The target, DNA-directed RNA polymerase subunit Rpo6 from the TACK group (possibly one domain of it): MLIGPSKLTRFERARIVGARALQISMGAPILIELSEKLTSPIDIAIKELEIGILPITIRRTLPDGTYQDIPLKWLLEES

The starting binder, an antibody Fv: VH: QVQLVQSGAEVKKPGASVKVSCKAFGYTFTKRRIHWVRQAPGQGLEWVGWIRPDNGGTNYAQKFQGRVTMTRDTSISTAYMELSRLRSDDTAVYYCARLPTPTDPEAIWGQGTMVTVSS VL: DIQMTQSPSSVSASVGDRVTIACRASESVEDDLNWYQQRPGKAPQLLIYAASSLASGVPSRFSGSGSGTDFTLTINSLQPEDFATYYCQQTAYYPYTFGGGTKLEIK

This is the structural model for those sequences.
Amino acid sequence: MLIGPSKLTRFERARIVGARALQISMGAPILIELSEKLTSPIDIAIKELEIGILPITIRRTLPDGTYQDIPLKWLLEES
Amino acid sequence: QVQLVQSGAEVKKPGASVKVSCKAFGYTFTKRRIHWVRQAPGQGLEWVGWIRPDNGGTNYAQKFQGRVTMTRDTSISTAYMELSRLRSDDTAVYYCARLPTPTDPEAIWGQGTMVTVSS
Amino acid sequence: DIQMTQSPSSVSASVGDRVTIACRASESVEDDLNWYQQRPGKAPQLLIYAASSLASGVPSRFSGSGSGTDFTLTINSLQPEDFATYYCQQTAYYPYTFGGGTKLEIK
């Protein structure tokens, strides 16, 4: 069974968006089709997160040191 | 027109296994998780787990871990739940369901499959 | 596990009455709470999602309120078709858990 909340937490979301936006601002390839409205690295990172294209895992650690690596997409809302 | 259609009722002896099917109609099967929920006669609802049809990933309630296996066959839009080492307290109606989310709030439940475990 | 406690376990009421059903979570589930109606021999049907949002096709006499740990389903002006069992469900943490149910019976 997955540990922690059924959704991505606000802290986890902020870390992912911040890290990804930094990568994009440093020239990393963008994983989505851009539109006229997607101009800032932060907005691009938010969109990449929301559609679930980011190929990352989230590590959640319990106080006793045990952990799970959870595919990001499993913590995102299905639409 | 969206619906989930389940396999028929089953009668099993303790120690056996049962596999219930759930066929999806009217939507893209790989788009949404399929949840399994059971209800013992005269009792409330109990979540068993879910499967992601797109990649087969699963999440089981700890109570069922080691006894339940959820699979799918995307070519026929069908999810399966298999429960092993059956005991009498596994007697229940087993539902498959597509549960609501805030952005897609439609809930779809199968008609239910009665599984009776008796000697 | 998040324990969901419904009260009352049963209620008798007359057509036209107002009925309130309570659901309490053992820990905050924010607004990740659904309400279902189940008629005998039938699968549950969604009434309310996200604590207070009315599902499509559900009559406006149904309403949900609350957040965190304390939630209420209200049925204004009961109709004959409303006599059923009602369940709350939290989806904030695994395992998803349901309340024990409230059976609404005709007086």
């Amino acid at each position: 069974m997955l540990i922690g909340p059924s959704k991505l937490t606000r802290f986890e979301r902020a870390r992912i968006v911040g890290a990804r936006a930094l990568q994009i601002s440093m020239g990393a390839p963008i994983l989505i089709e851009l539109s006229e409205k997607l101009t800032s690295p932060i907005d691009i990172a938010i969109k990449e997160l929301e559609i679930g294209i980011l190929p990352i895992t989230i590590r959640r650690t319990l106080p006793d040191g045990t952990y799970q690596d959870i595919p990001l997409k499993w913590l995102l809302e299905e639409s | 027109q969206v619906q989930l259609v389940q396999s028929g009722a089953e009668v099993k002896k303790p120690g056996a296994s049962v596999k219930v099917s759930c066929k999806a109609f009217g939507y893209t099967f790989t788009k949404r998780r399929i949840h399994w929920v059971r209800q013992a006669p005269g009792q409330g609802l109990e979540w068993v787990g879910w499967i992601r049809p797109d990649n087969g990933g699963t999440n089981y309630a700890q109570k069922f871990q080691g006894r339940v296996t959820m699979t799918r066959d995307t070519s026929i839009s069908t999810a399966y739940m298999e429960l092993s080492r059956l005991r009498s307290d596994d007697t229940a109606v087993y539902y498959c369901a597509r549960l609501p989310t805030p952005t897609d709030p439609e809930a779809i439940w199968g008609q239910g499959t009665m599984v009776t475990v008796s000697s | 596990d998040i324990q969901m406690t419904q009260s009352p376990s049963s209620v008798s009421a007359s057509v036209g009455d107002r009925v309130t059903i309570a659901c309490r979570a053992s820990e905050s589930v924010e607004d990740d709470l659904n309400w279902y109606q189940q008629r005998p021999g039938k699968a549950p049907q969604l009434l309310i999602y996200a604590a207070s949002s009315l599902a499509s096709g559900v009559p406006s006499r149904f309403s949900g309120s609350g957040s965190g740990t304390d939630f209420t389903l209200t049925i204004n002006s009961l109709q004959p078709e409303d006599f059923a069992t009602y369940y709350c469900q939290q989806t904030a943490y695994y395992p998803y858990t349901f309340g024990g149910g409230t059976k609404l019976e005709i007086k």

The site joined the target's N-terminal loop, from Met1 to Lys7, with its C-terminal end, where helical Lys73, Trp74 and Leu75 led into a tail of Leu76, Glu77, Glu78 and Ser79. In the starting model, the light chain lay along the N-terminal loop, while the heavy chain covered Leu2, the helix and the acidic tail. Numbering is sequential along each chain and follows no antibody scheme. All structures and binding outcomes here were predicted by computation, and none came from an assay.

## Trial 1

Against the target, heavy-chain Arg32Tyr + light-chain Tyr93Phe made for a far worse predicted binder than the start. Heavy-chain Arg32 had formed a salt bridge with target Glu78, and light-chain Tyr93 had rested on target Gly4 and Pro5. The variant could not be placed reliably. The lost charge was a plausible cause, but neither change was tested alone.

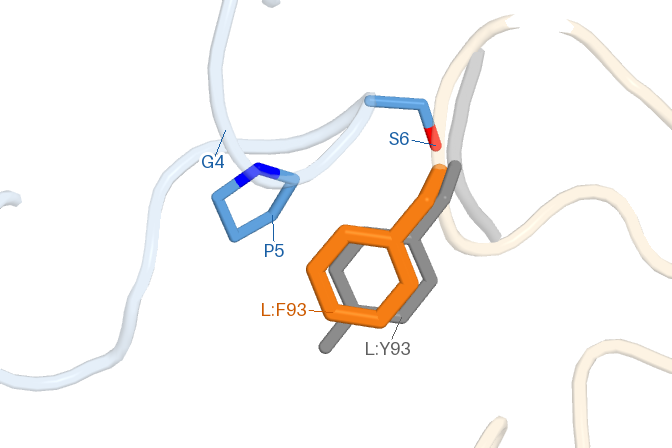
Light-chain Tyr93Phe beside target Gly4, Pro5 and Ser6, with the old side chain gray, the new one orange and target residues blue. These views use one predicted model apiece and draw its polar contacts as dashes; the text goes by what most predictions agree on, which may be fewer bonds.

## Trial 2

With heavy-chain Arg33Leu, predicted affinity fell. The arginine had paired with target Glu78 and hydrogen-bonded to the backbone of target Trp74. A leucine side chain can do neither, which probably explained why no dependable binding geometry emerged.

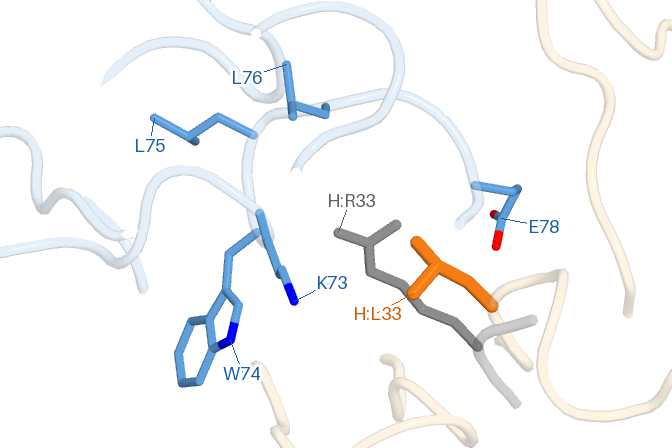
Heavy-chain Arg33Leu near target Trp74 and Glu78.

## Trial 3

The heavy-chain Pro102Ser variant was computed to be an improved binder and became the incumbent. Proline had only leaned against target Glu77, whereas serine hydrogen-bonded to it, a likely better match for an acidic residue. Neighbouring contacts shifted too. Heavy-chain Thr101 and Thr103 traded contacts with target Glu77 for new ones with Glu78, and heavy-chain Asp104 reached target Ser79.

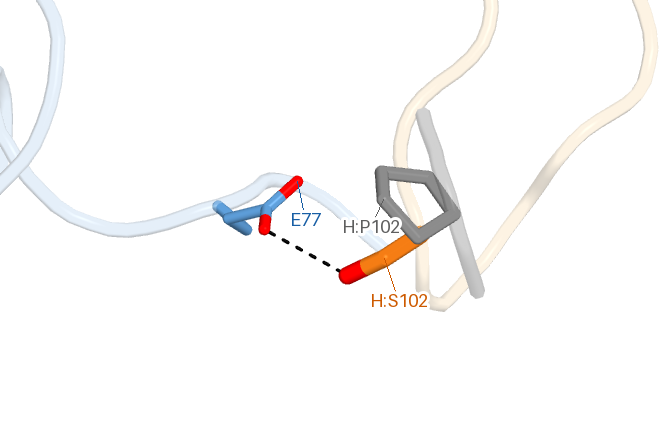
Heavy-chain Pro102Ser beside target Glu77.

## Trial 4

Heavy-chain Arg33Tyr + Asp104Asn made for a far worse predicted binder than the incumbent, with no trustworthy pose. The first change removed a positive partner of target Glu78, and the second neutralised a residue touching target Ser79. Trial 2 cast suspicion on the arginine's loss, though the effects were not separated.

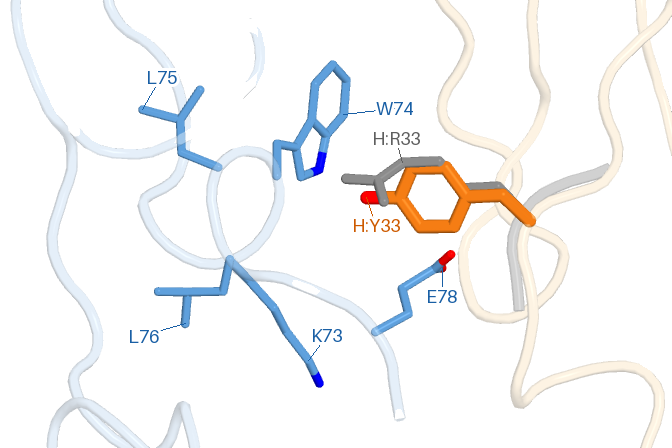
Heavy-chain Arg33Tyr, laid onto the incumbent's pose, near target Trp74 and Glu78.

## Trial 5

With heavy-chain Thr101Tyr, modelled affinity fell sharply. Tyrosine lay against target Glu77 and Glu78 but lacked threonine's hydrogen bond to the Glu78 backbone. Heavy-chain Arg32 and Arg33 also lost their salt bridges to that glutamate, suggesting that the ring crowded it out of position. New bonds to the target backbone at Lys73 and Leu76 did not compensate.

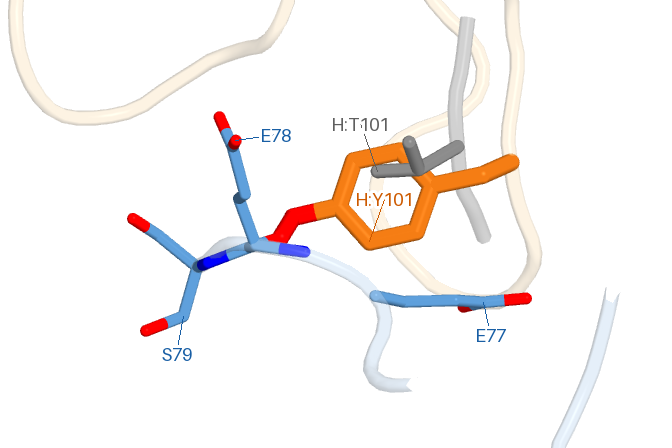
Heavy-chain Thr101Tyr with target Glu77, Glu78 and Ser79.

## Trial 6

For heavy-chain Lys31Ser, the computed verdict was a roughly equivalent binder, and the incumbent stayed. Lysine had hydrogen-bonded to the backbone of target Ser79, while serine only grazed target Glu78. That bond to the very end of the tail apparently contributed little.

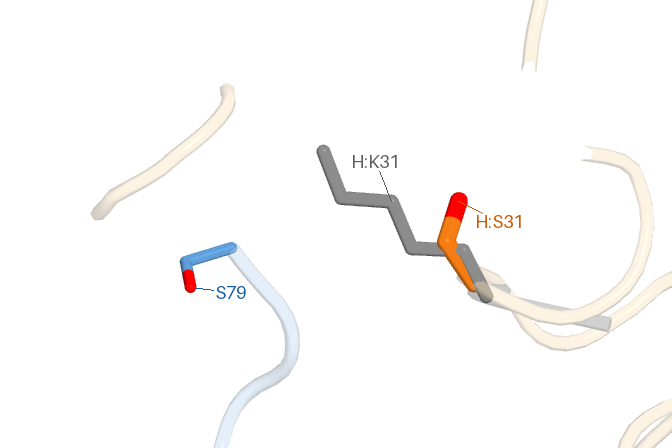
Heavy-chain Lys31Ser near target Ser79.

## Trial 7

Heavy-chain Arg33Leu, now on the Ser102 background, made for a far worse predicted binder. Again no reliable pose emerged without the arginine's links to target Trp74 and Glu78. The serine's bond to target Glu77 seemed to be no substitute for them.

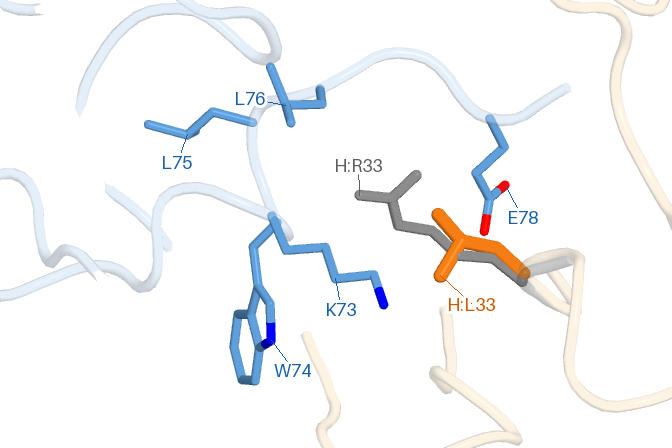
Heavy-chain Arg33Leu, overlaid on the incumbent's pose, beside target Trp74 and Glu78.

## Trial 8

With heavy-chain Asn59Leu, expected affinity dropped steeply. Asparagine had touched target Leu2 and hydrogen-bonded to its backbone. Leucine, lacking the amide, met target Trp74 instead. Heavy-chain Trp50 also lost target Leu2, and heavy-chain Arg52 lost target Trp74, so the asparagine may have helped align both target segments with the binder.

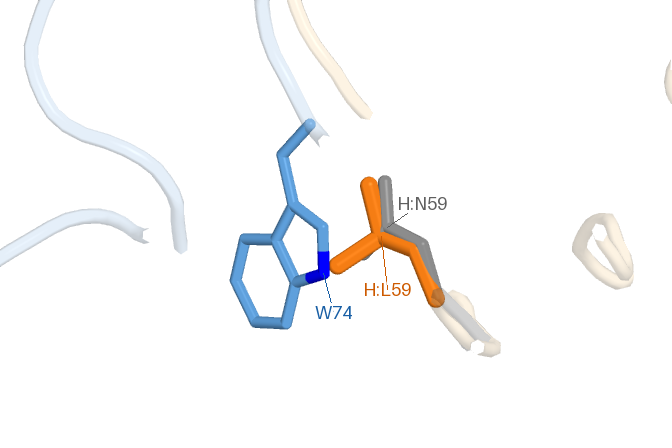
Heavy-chain Asn59Leu beside target Trp74, with the old binder laid onto the new pose.

## Trial 9

The light-chain Tyr94Thr variant was predicted to be a severely impaired binder. Tyrosine had spanned target Met1, Leu2 and Ser6. Threonine was probably too small to cover that partly hydrophobic surface, although the variant's placement was too uncertain to show it.

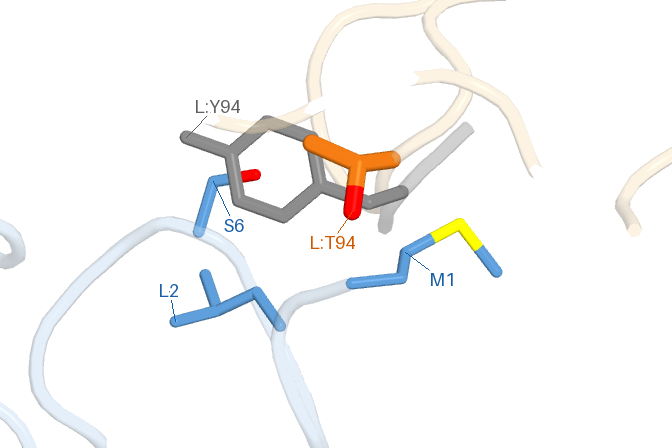
Light-chain Tyr94Thr with target Met1, Leu2 and Ser6.

## Trial 10

Against the target, heavy-chain Asn55Asp + Thr103Phe made for a better predicted binder, and both changes joined Ser102 in the incumbent. Asp55 hydrogen-bonded to target Trp74, which asparagine had scarcely reached. Phe103 gave up threonine's bond to the target Glu78 backbone but lay across Glu77, Glu78 and Ser79, whose carbon atoms can support a ring despite the tail's charge. Heavy-chain Arg52 also no longer sat near the like charge of target Lys73. Either change, or both, could have produced the gain.

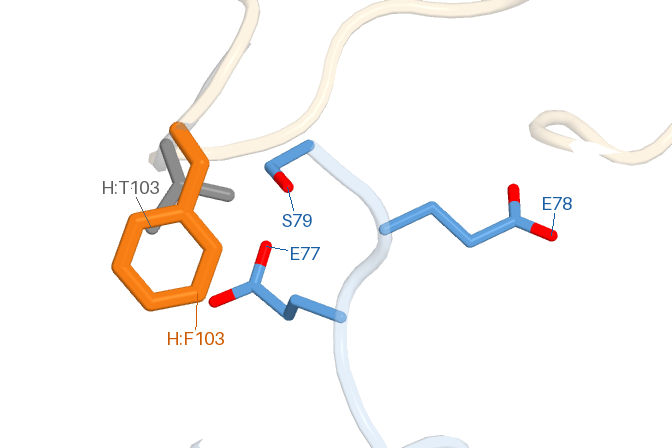
Heavy-chain Thr103Phe with target Glu77, Glu78 and Ser79.

## Trial 11

With heavy-chain Arg32Phe + light-chain Pro95Phe, predicted affinity fell far below the new incumbent's, and no pose was convincing. The first change removed a salt bridge to target Glu78, as in trial 1. The second put a bulky ring where proline had met target Met1. Both were plausible causes.

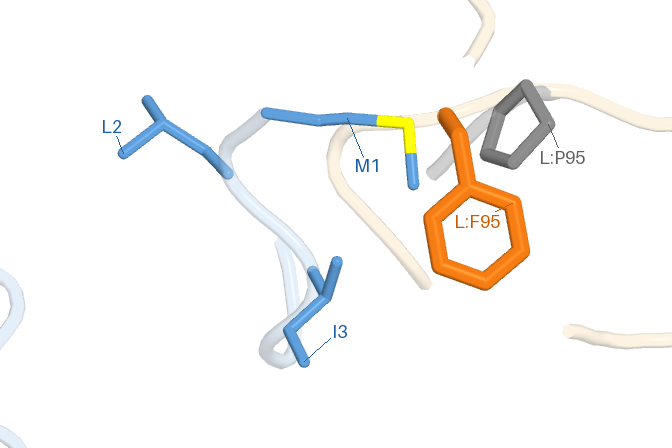
Light-chain Pro95Phe near target Met1, Leu2 and Ile3.

## Trial 12

For heavy-chain Arg52Gln + Ser102Gly, the computed verdict was an impaired binder. Position 52 exchanged contact with target Trp74 for a hydrogen bond to target Glu77, while glycine lost serine's bonds to that glutamate. Heavy-chain Phe103 and Asp104 lost target Glu78 and Ser79 respectively, perhaps reflecting a looser loop. New salt bridges from heavy-chain Asp54 and Asp55 to target Lys73 did not make up the difference.

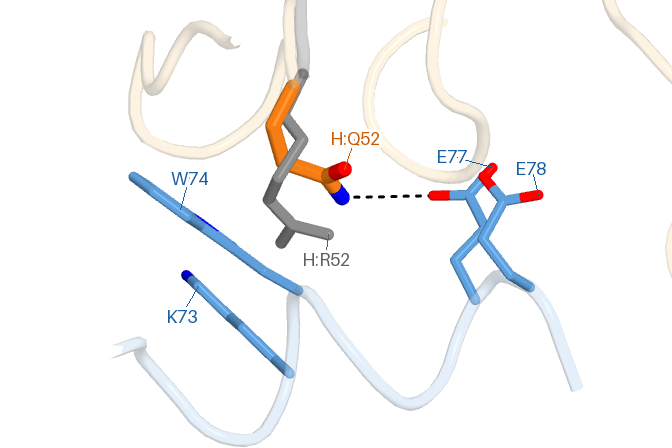
Heavy-chain Arg52Gln among target Lys73, Trp74, Glu77 and Glu78.

## Trial 13

Heavy-chain Gly57Val made for a far worse modelled binder. Glycine had only brushed target Trp74. Valine pressed against it, but heavy-chain Arg52 and Asp55 lost their hold on that tryptophan, and heavy-chain Trp50 lost target Leu2. Heavy-chain Asp54 did gain a salt bridge to target Lys73, yet the room left by glycine seemed to matter more.

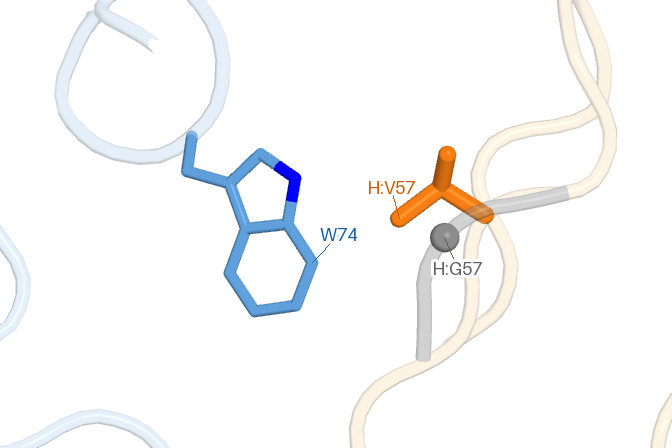
Heavy-chain Gly57Val beside target Trp74.

## Trial 14

With heavy-chain Phe103Arg + light-chain Tyr94Ile, computed affinity fell. Arginine bonded to the backbone of target Glu77 but formed no salt bridge and left target Glu78 uncovered. Isoleucine kept target Met1 and Leu2 but lost Ser6, which light-chain Tyr96 picked up. Reduced coverage at either position might have been responsible.

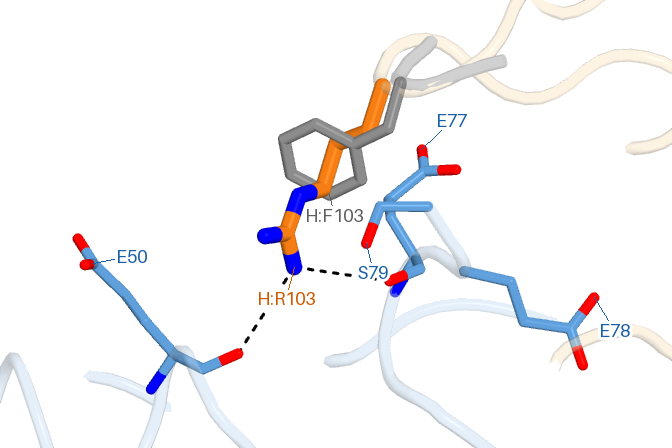
Heavy-chain Phe103Arg with target Glu50, Glu77, Glu78 and Ser79.

## Trial 15

The heavy-chain Gly57Val + light-chain Asp32Glu variant was predicted to be a greatly impaired binder. Valine again met target Trp74, with the same contact losses as in trial 13. Glutamate kept aspartate's salt bridge to target Lys7 but came close to the negative target Glu77. Valine alone had sufficed for a large drop, so the glutamate's effect remained unclear.

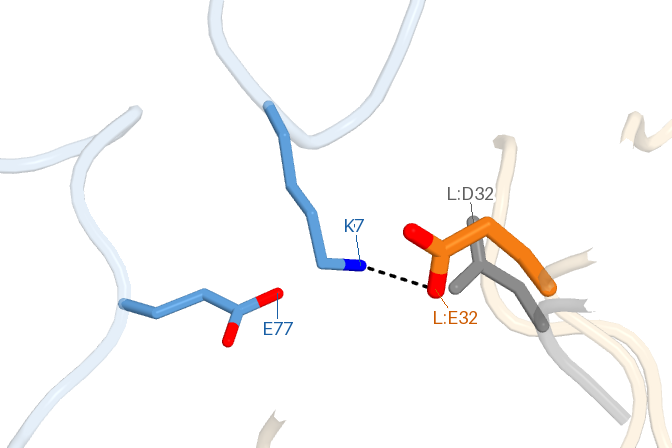
Light-chain Asp32Glu with target Lys7 and Glu77.

## Trial 16

Against the target, heavy-chain Asp104Pro made for a far worse predicted binder that could not be positioned with confidence. Aspartate's modest contact with target Ser79 hardly explained so large a loss. Proline restricts the backbone and lacks an amide hydrogen, so it may have distorted the loop holding the tail.

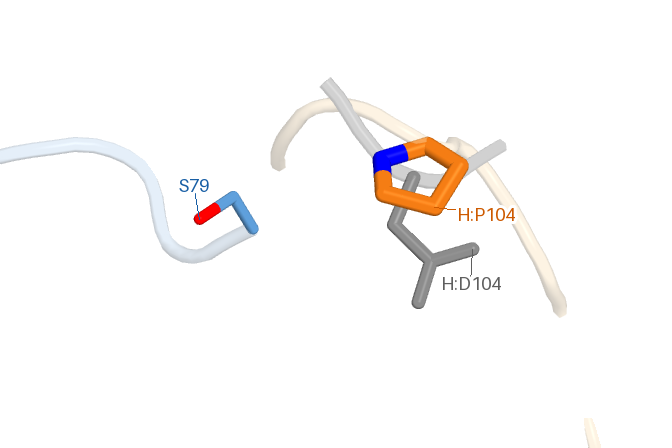
Heavy-chain Asp104Pro, laid onto the incumbent's pose, near target Ser79.

## The best design

The trial 10 variant, carrying heavy-chain Asn55Asp + Pro102Ser + Thr103Phe, ranked highest and was predicted to bind far better than the start.

Its sequence: VH: QVQLVQSGAEVKKPGASVKVSCKAFGYTFTKRRIHWVRQAPGQGLEWVGWIRPDDGGTNYAQKFQGRVTMTRDTSISTAYMELSRLRSDDTAVYYCARLPTSFDPEAIWGQGTMVTVSS VL: DIQMTQSPSSVSASVGDRVTIACRASESVEDDLNWYQQRPGKAPQLLIYAASSLASGVPSRFSGSGSGTDFTLTINSLQPEDFATYYCQQTAYYPYTFGGGTKLEIK

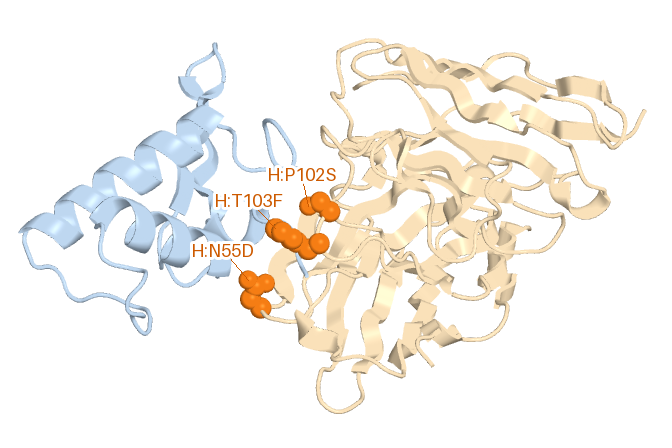
The whole final complex, with the target pale blue, the binder pale orange and side chains that differ from the start as orange spheres.

## What the target wanted

At the target's acidic tail, the predictions favored arginines at heavy-chain 32 and 33 to pair with Glu78, although only Arg33 was tested alone. Beside them, they favored small hydrogen-bonding residues, heavy-chain Thr101 and Ser102. Aromatic heavy-chain Phe103 over the tail and Asp55 at target Trp74 were favored as a pair, while heavy-chain 31 tolerated serine.

At the target's N-terminal loop, the predictions favored the amide of heavy-chain Asn59 and the broad ring of light-chain Tyr94. The best model also kept heavy-chain Trp50 against target Leu2 and Trp74, light-chain Asp32 paired with target Lys7, and backbone bonds from light-chain Thr91 and Ala92 to target Ser6, none tested in isolation.

The changes to avoid, by these predictions, were removing positive charge near target Glu78, adding bulk at heavy-chain 57 or 101, putting leucine at heavy-chain 59 or proline at heavy-chain 104, and shrinking light-chain Tyr94.